Designing a minibinder against the DsbD N-terminal domain

The target is the thiol:disulfide interchange protein DsbD N-terminal domain-containing protein.

Target sequence: MKTISLAVRQLWPASCLLVAMLQLSQSARAETSAWADNEGGRMRLIALPPDESGTIRAGLQIEPKPGWITYWREPGNSGIPPQVTLSSVGVSLDRMSYPIPKHIVDGKVDEVAYDASVTFPLQLTAKNPAVRELKANAFIGICKEICIPFQAELSLTLEPSAQSRPTEEAILRDADSTLPEAASSEFKVDHHELSTDMKELSLNITLPESGESAPEVIVAGPSGYVFTRQMATHRDGKSFATTLSVGKLPKGYDVHGKTWSALIIDGARAIEAPLAFE

Starting binder sequence: NATDVTLTITFDGRRKTVDAIVLGKLEAEPGQTNSQFIKLSEDVGLDPDAQVDSVELELEDGDIRRARVLSNELYLVAGTYYLTVHVEWLDPQ

The predicted pose of the binder on its target:
């Protein structure tokens, strides 16, 4: 009696059904606002539909014109931090994230900025996951020789549309890949110390690859204050030490109990790490 | 590309003086008409709808530039006031 041969032939239809069921996954569809434009460039809002919990993945996409820049979250005294405010009822901004900026130094220019297209990831929460409209007010600075305020109300409709926007969906998903990585045992700040007069910040850093080049080091102090000037550096393979000049601070500033952050850029890799002060 | 100034604004018959930063290149030749984007060090008590009549910029070298204000907008961004002015620059006195 040979019952095994008939059972094997019946398994082929089940395999086709399993493949078909695996293809039931649907791609999320991004929705976009219209572009807002000014002399320096353009910006728009991109969003995925809410998930079951009401979480919305979104982004503020900014396209500066050639030679124009827009700023990182701590642009220093001469820049303008980007701002996004939700005006939709029952929608809140949980997090705005910032892709790795450039430290642009050219003669008198010393900026922490973006000189090309950038998308700031936004994580939103809607109280009602059936929300149909997303409105945000965006305020950025966009600069060349002159600086221009760029404010726009950006709105989009969250619909189960039949139309796909694969380029816009890729822009949003790619934006997350441009963020600094989390610190790890291979890439971290080992030690930080602020001098008693608060004029010098010393850092000891483990870098992920052996090398001879000094990484970029960008320290965000209190809100509106950024420090980029390395006065002394020493690299030995993966071990890096630097002393940064601390510029202006708010009058009467007390660093105790505060947390600054360091952005360390070594080639194509970067981390952002907290600098806590007791 | 920023210029530290002492800004005096004249509005509603009052004068207020504040430390400020002109964002970008300052172009202030007599007879020129342009726009300036100015970061203020503090609140000057300007209502959002108020018209500024004139501005006076004192540069770090003590040089003074005066302008008639054609239009203005005030912004509050992350706790910082920014003033845009569309101005006509005046001859030196």

All structures and binding outcomes here are computed predictions, and none comes from a measurement.

Trial 1. Q: Are Glu29Asp and Phe37Leu together likely to make the binder stickier toward the target? A: No, predicted binding is about unchanged. Binder position 29, in a loop, makes no lasting contact with either side chain. On strand 3, Phe37 rests against target Ile80, Cys147, Ile148 and Pro149, and leucine keeps all but Ile148, so it seems large enough to cover most of this hydrophobic patch. The starting design remains the template, the best design so far, on which the next trial is built.

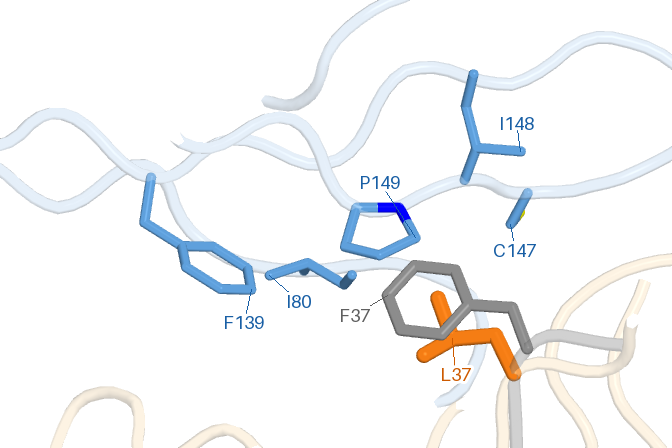
Phe37Leu beside target Ile80, Cys147, Ile148 and Pro149, with the old side chain in gray, the new one in orange and target residues in blue. Throughout, dashed lines are the polar contacts of just the one model drawn; the text counts only contacts that most of the models share.

Trial 2. Q: How does the Glu27Leu variant stack up against the template? A: It comes out ahead on predicted binding. Glu27, in a binder loop, has no steady contact with the target, whereas leucine just brushes target Ile146. A nonpolar side chain may be a better neighbour for isoleucine than a charged one, though so light a touch is only a partial explanation. Leu27 joins the template.

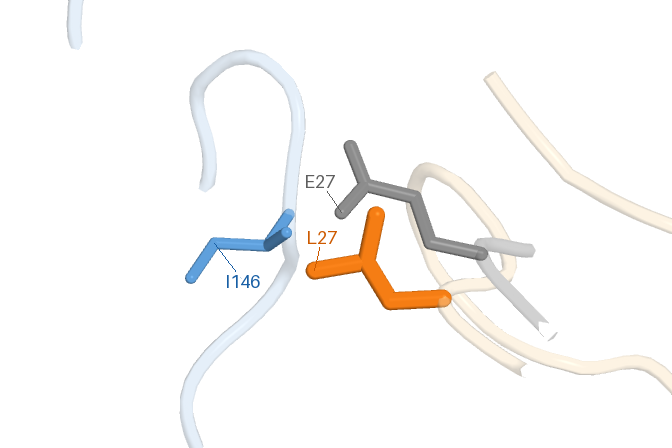
Glu27Leu beside target Ile146.

Trial 3. Q: Asn1Ile with Tyr75Ala: good idea or bad idea for binding? A: Bad idea; predicted binding drops sharply. In the template, Asn1 at the binder's tip grazes target Val109 and Glu145, while Tyr75 on strand 5 lies against target Phe139, Pro149 and Gln151. The variant cannot be placed reliably on the target, so its contacts are unknown. Losing the broad aromatic ring is the more plausible cause, but the substitutions are not separated here. Neither is kept.

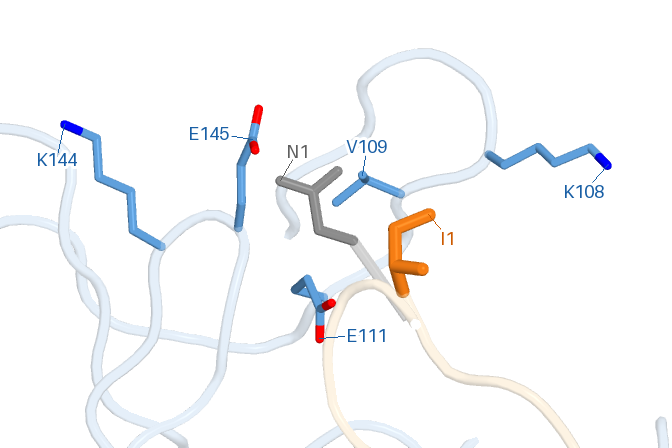
Asn1Ile near target Val109, Glu111 and Glu145.

Trial 4. Q: If the binder carried Ala2Thr and Lys25His, would its binding get stronger? A: No, it is predicted to weaken instead. Binder Ala2, on strand 1, lightly touches target Ser78, and the loop residue Lys25 forms a backbone-to-backbone hydrogen bond with target Glu145. The variant's placement is too uncertain to show whether either contact survives, or which substitution is responsible. The template stands.

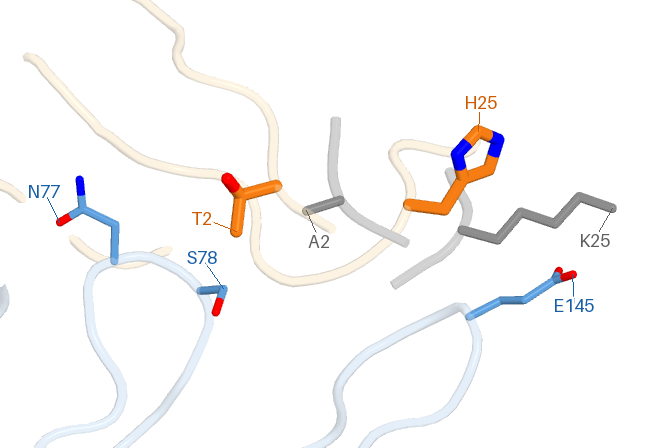
Lys25His and Ala2Thr with target Asn77, Ser78 and Glu145.

Trial 5. Q: Could you say whether Gly24His is a favourable change for binding? A: It is predicted to be unfavourable. Gly24, in a binder loop, skims target Glu145, Ile146 and Cys147. Histidine forms hydrogen bonds to target Glu111 and the backbone of Lys144, and leans on Cys143 and Glu145. Next door, however, binder Lys25 loses its backbone hydrogen bond to target Glu145. Making room for histidine may shift the loop at a cost greater than the new contacts repay. Gly24 stays.

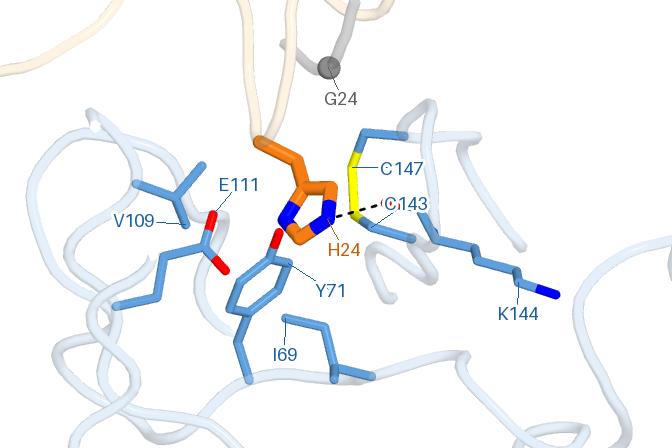
Gly24His among target Val109, Glu111, Cys143, Lys144 and Cys147.

Trial 6. Q: Does Asn1Tyr favour or disfavour binding? A: It does neither, with predicted binding roughly level. Binder Asn1 only just reaches target Val109 and Glu145, while tyrosine settles against Glu145. A chain end is often mobile, which may be why this closer contact brings no clear benefit. The template keeps Asn1.

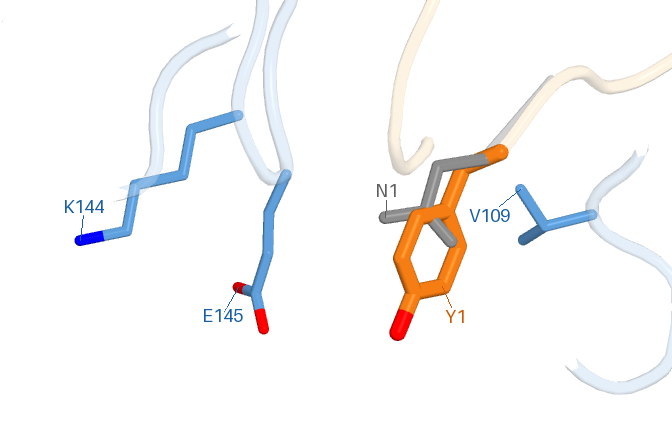
Asn1Tyr near target Val109, Lys144 and Glu145.

Trial 7. Q: Are Lys25Gln and Val77Ala likely to make the binder stickier? A: No, it is predicted to be less sticky. Gln25 preserves the backbone hydrogen bond to target Glu145. On binder strand 5, Val77 fits against target Pro81, Gln83 and Phe139, but alanine reaches only Phe139, which binder Tyr82 now also contacts. Thinner packing could explain the decline, as could the loss of lysine's positive charge near a glutamate. Both substitutions are dropped.

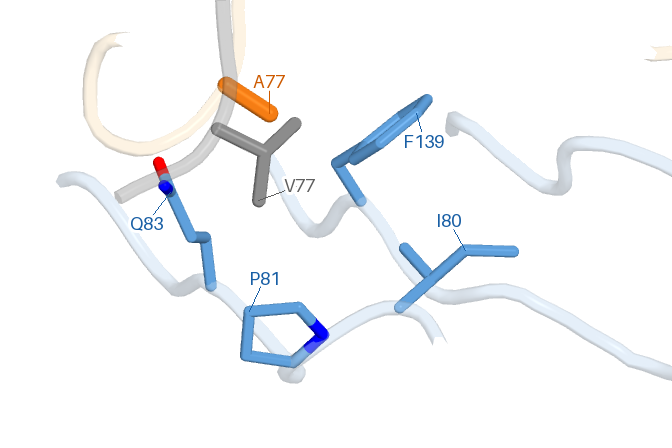
Val77Ala facing target Ile80, Pro81, Gln83 and Phe139.

Trial 8. Q: How does a variant with Phe37Val and Tyr82Phe compare with the template? A: It falls behind on predicted binding. Val37 keeps target Pro149 but gives up Ile80, Cys147 and Ile148. On binder strand 6, Phe82 retains tyrosine's contact with target Ile80 and adds Pro81. Since leucine is tolerated at position 37 in trial 1, valine may simply be too short, although removing the Tyr82 hydroxyl could also matter. The template is unchanged.

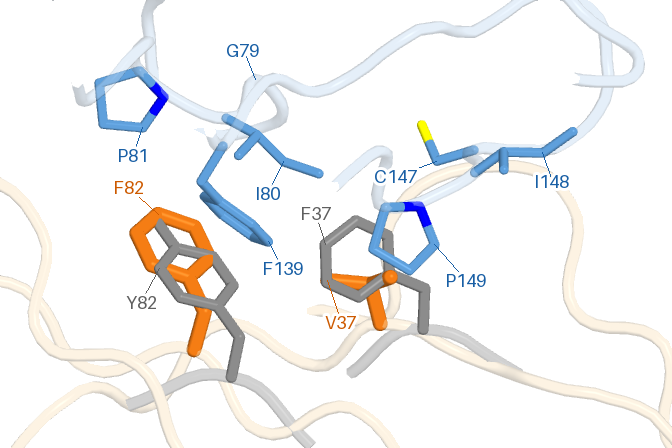
Phe37Val and Tyr82Phe with target Ile80, Pro81, Cys147, Ile148 and Pro149.

Trial 9. Q: Is Tyr75Glu with Val77Ala a good or a bad idea for binding? A: A bad one; computed binding falls steeply. In the template, these strand 5 residues together cover target Pro81, Gln83, Phe139, Pro149 and Gln151. No dependable bound arrangement emerges for the variant. A charge facing a largely nonpolar surface, with a smaller side chain beside it, would be expected to fit poorly. As in trial 3, a large loss accompanies the removal of Tyr75, though again alongside another substitution. The pair is discarded.

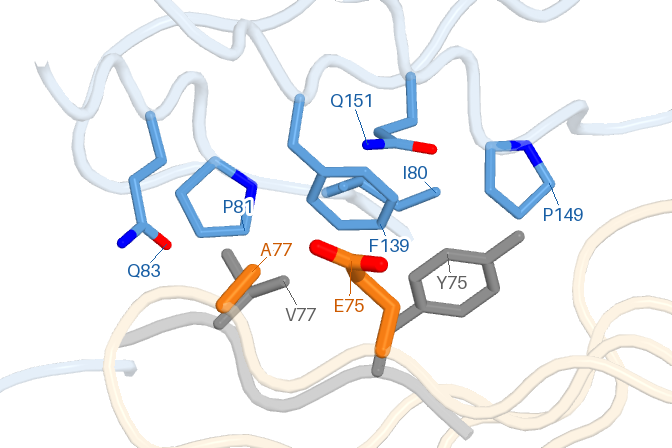
Val77Ala and Tyr75Glu with target Pro81, Gln83, Phe139, Pro149 and Gln151.

Trial 10. Q: If the binder carried Val77Phe, would it hold the target more strongly? A: No, its hold is predicted to be much weaker. Valine sits against target Pro81, Gln83 and Phe139, and with phenylalanine there the binder has no convincing position on the target. Both side chains are hydrophobic, so size and shape are the likely problem: the ring may not fit where valine does. Val77 stays.

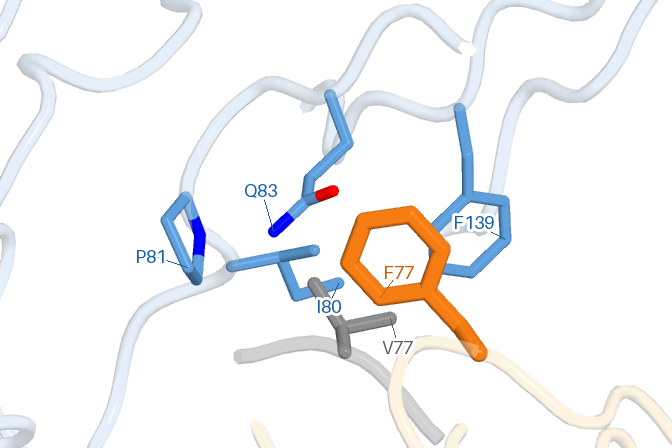
Val77Phe facing target Ile80, Pro81, Gln83 and Phe139.

Trial 11. Q: Would you call Lys25Ile a favourable change for binding? A: No, it is predicted to be strongly unfavourable. Binder Lys25 pairs its backbone with that of target Glu145, and the variant's complex is too uncertain to read contacts from. Even a backbone bond can depend on the side chain: isoleucine branches close to the backbone and may restrict the loop's shape. It also removes a positive charge. The template retains lysine.

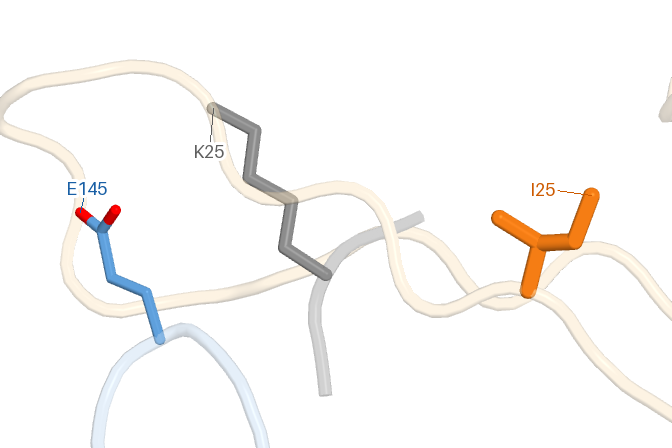
Lys25Ile beside target Glu145, with the variant laid onto the template's pose.

Trial 12. Q: Does Lys25Val work for or against binding? A: Against it, according to the prediction. Valine keeps the backbone hydrogen bond to target Glu145 and even adds packing against that residue, so the contacts alone do not explain the loss. Every replacement tried at binder position 25 gives up lysine's full positive charge, which suggests that attraction to the glutamate matters. Lys25 again stays.

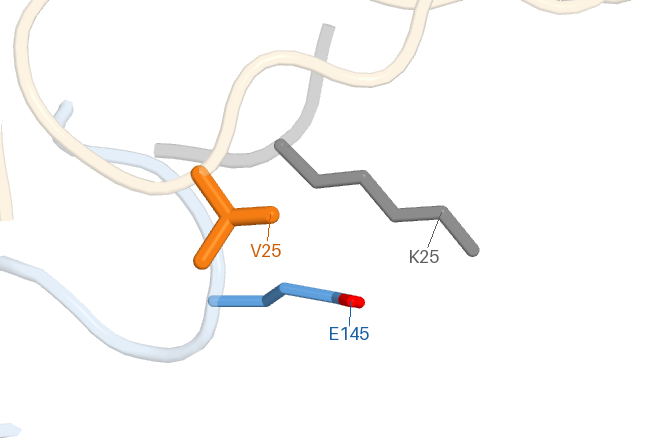
Lys25Val beside target Glu145.

Trial 13. Q: Is Ala2Val likely to make the binder stickier? A: No, it is expected to be less sticky. Binder Ala2 makes glancing contact with target Ser78, and valine presses against it more fully. With threonine also part of a losing pair in trial 4, a reasonable inference is that branched side chains are awkward beside this polar target loop. Ala2 is kept.

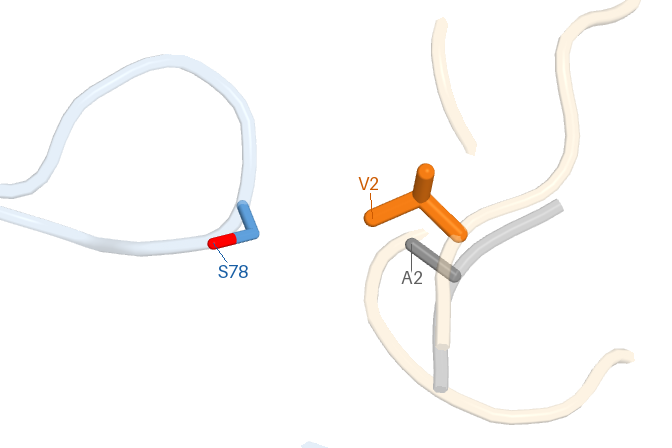
Ala2Val beside target Ser78.

Trial 14. Q: Where does a variant with Gly24Asn and Lys39Thr stand against the template? A: Far behind it on predicted binding. Binder Gly24 lightly touches target Glu145, Ile146 and Cys147, while Lys39 on strand 3 grazes target Gly76 and Asn77. How the variant would sit is unresolved. The result fits a preference for glycine's small size and flexibility at position 24, as trial 5 suggests, but Lys39Thr may contribute. Neither is carried forward.

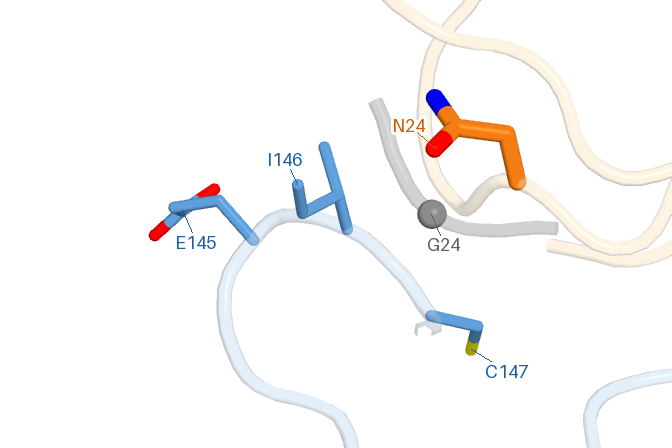
Gly24Asn near target Glu145, Ile146 and Cys147.

Trial 15. Q: Asn1Met with Thr84Phe: good idea or bad idea for binding? A: Good idea; predicted affinity rises sharply. On binder strand 6, Thr84 scarcely reaches target Pro149, whereas phenylalanine lies against both Ile148 and Pro149. Met1 trades asparagine's faint contacts with target Val109 and Glu145 for a hydrogen bond from its backbone to target Glu111. Binder Leu27 also now rests fully against target Ile146. Wider hydrophobic coverage plausibly helps, but neither substitution can be credited alone. Both enter the template.

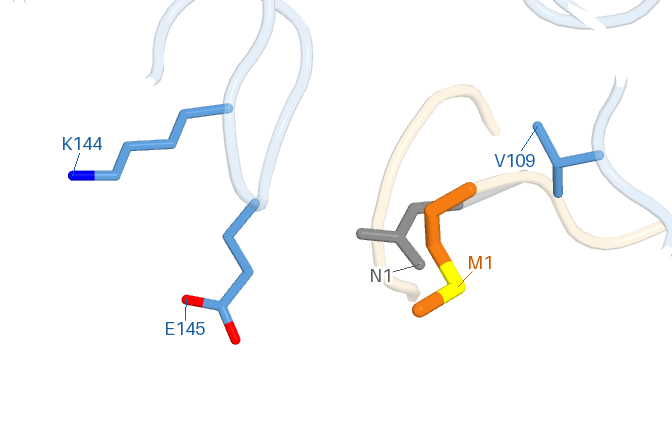
Asn1Met near target Val109, Lys144 and Glu145.

The best design overall carries Asn1Met, Glu27Leu and Thr84Phe. It is predicted to bind far better than the starting design, and its interface is modelled with confidence.

Final binder sequence: MATDVTLTITFDGRRKTVDAIVLGKLLAEPGQTNSQFIKLSEDVGLDPDAQVDSVELELEDGDIRRARVLSNELYLVAGTYYLFVHVEWLDPQ

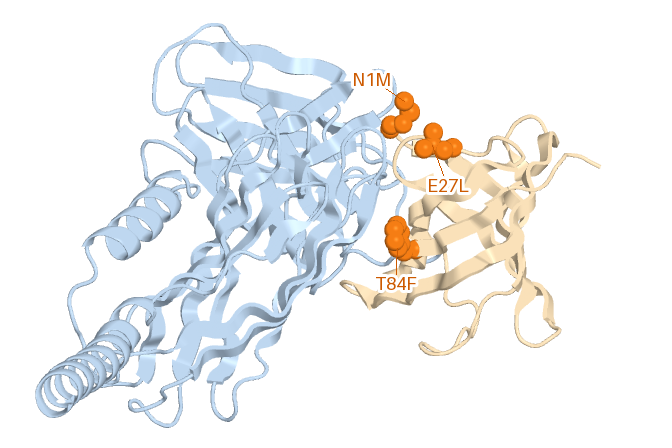
The whole final complex, with the target in pale blue, the binder in pale orange and the side chains that differ from the start as orange spheres.

What does this target want from a binder? The predictions favour well-fitted hydrophobic side chains over target Ile80, Phe139 and the stretch from Ile146 to Pro149. Binder Leu23, Phe37, Tyr75, Val77 and Tyr82 carry this surface, and Leu27 and Phe84 extend it. Position 37 appears to need the reach of phenylalanine or leucine, position 75 a broad ring such as tyrosine's, and position 77 the moderate bulk of valine.

Around that surface, the predictions favour a small alanine at binder position 2, glycine at 24 and lysine at 25, which in the final model holds target Glu145 by a salt bridge as well as a backbone hydrogen bond. Position 1 seems more permissive. They argue against bulk at 2 or 24, an aromatic ring at 77 and replacing Lys25. On the less direct evidence of paired substitutions, they also disfavour short side chains at 37, 75 or 77 and a negative charge at 75.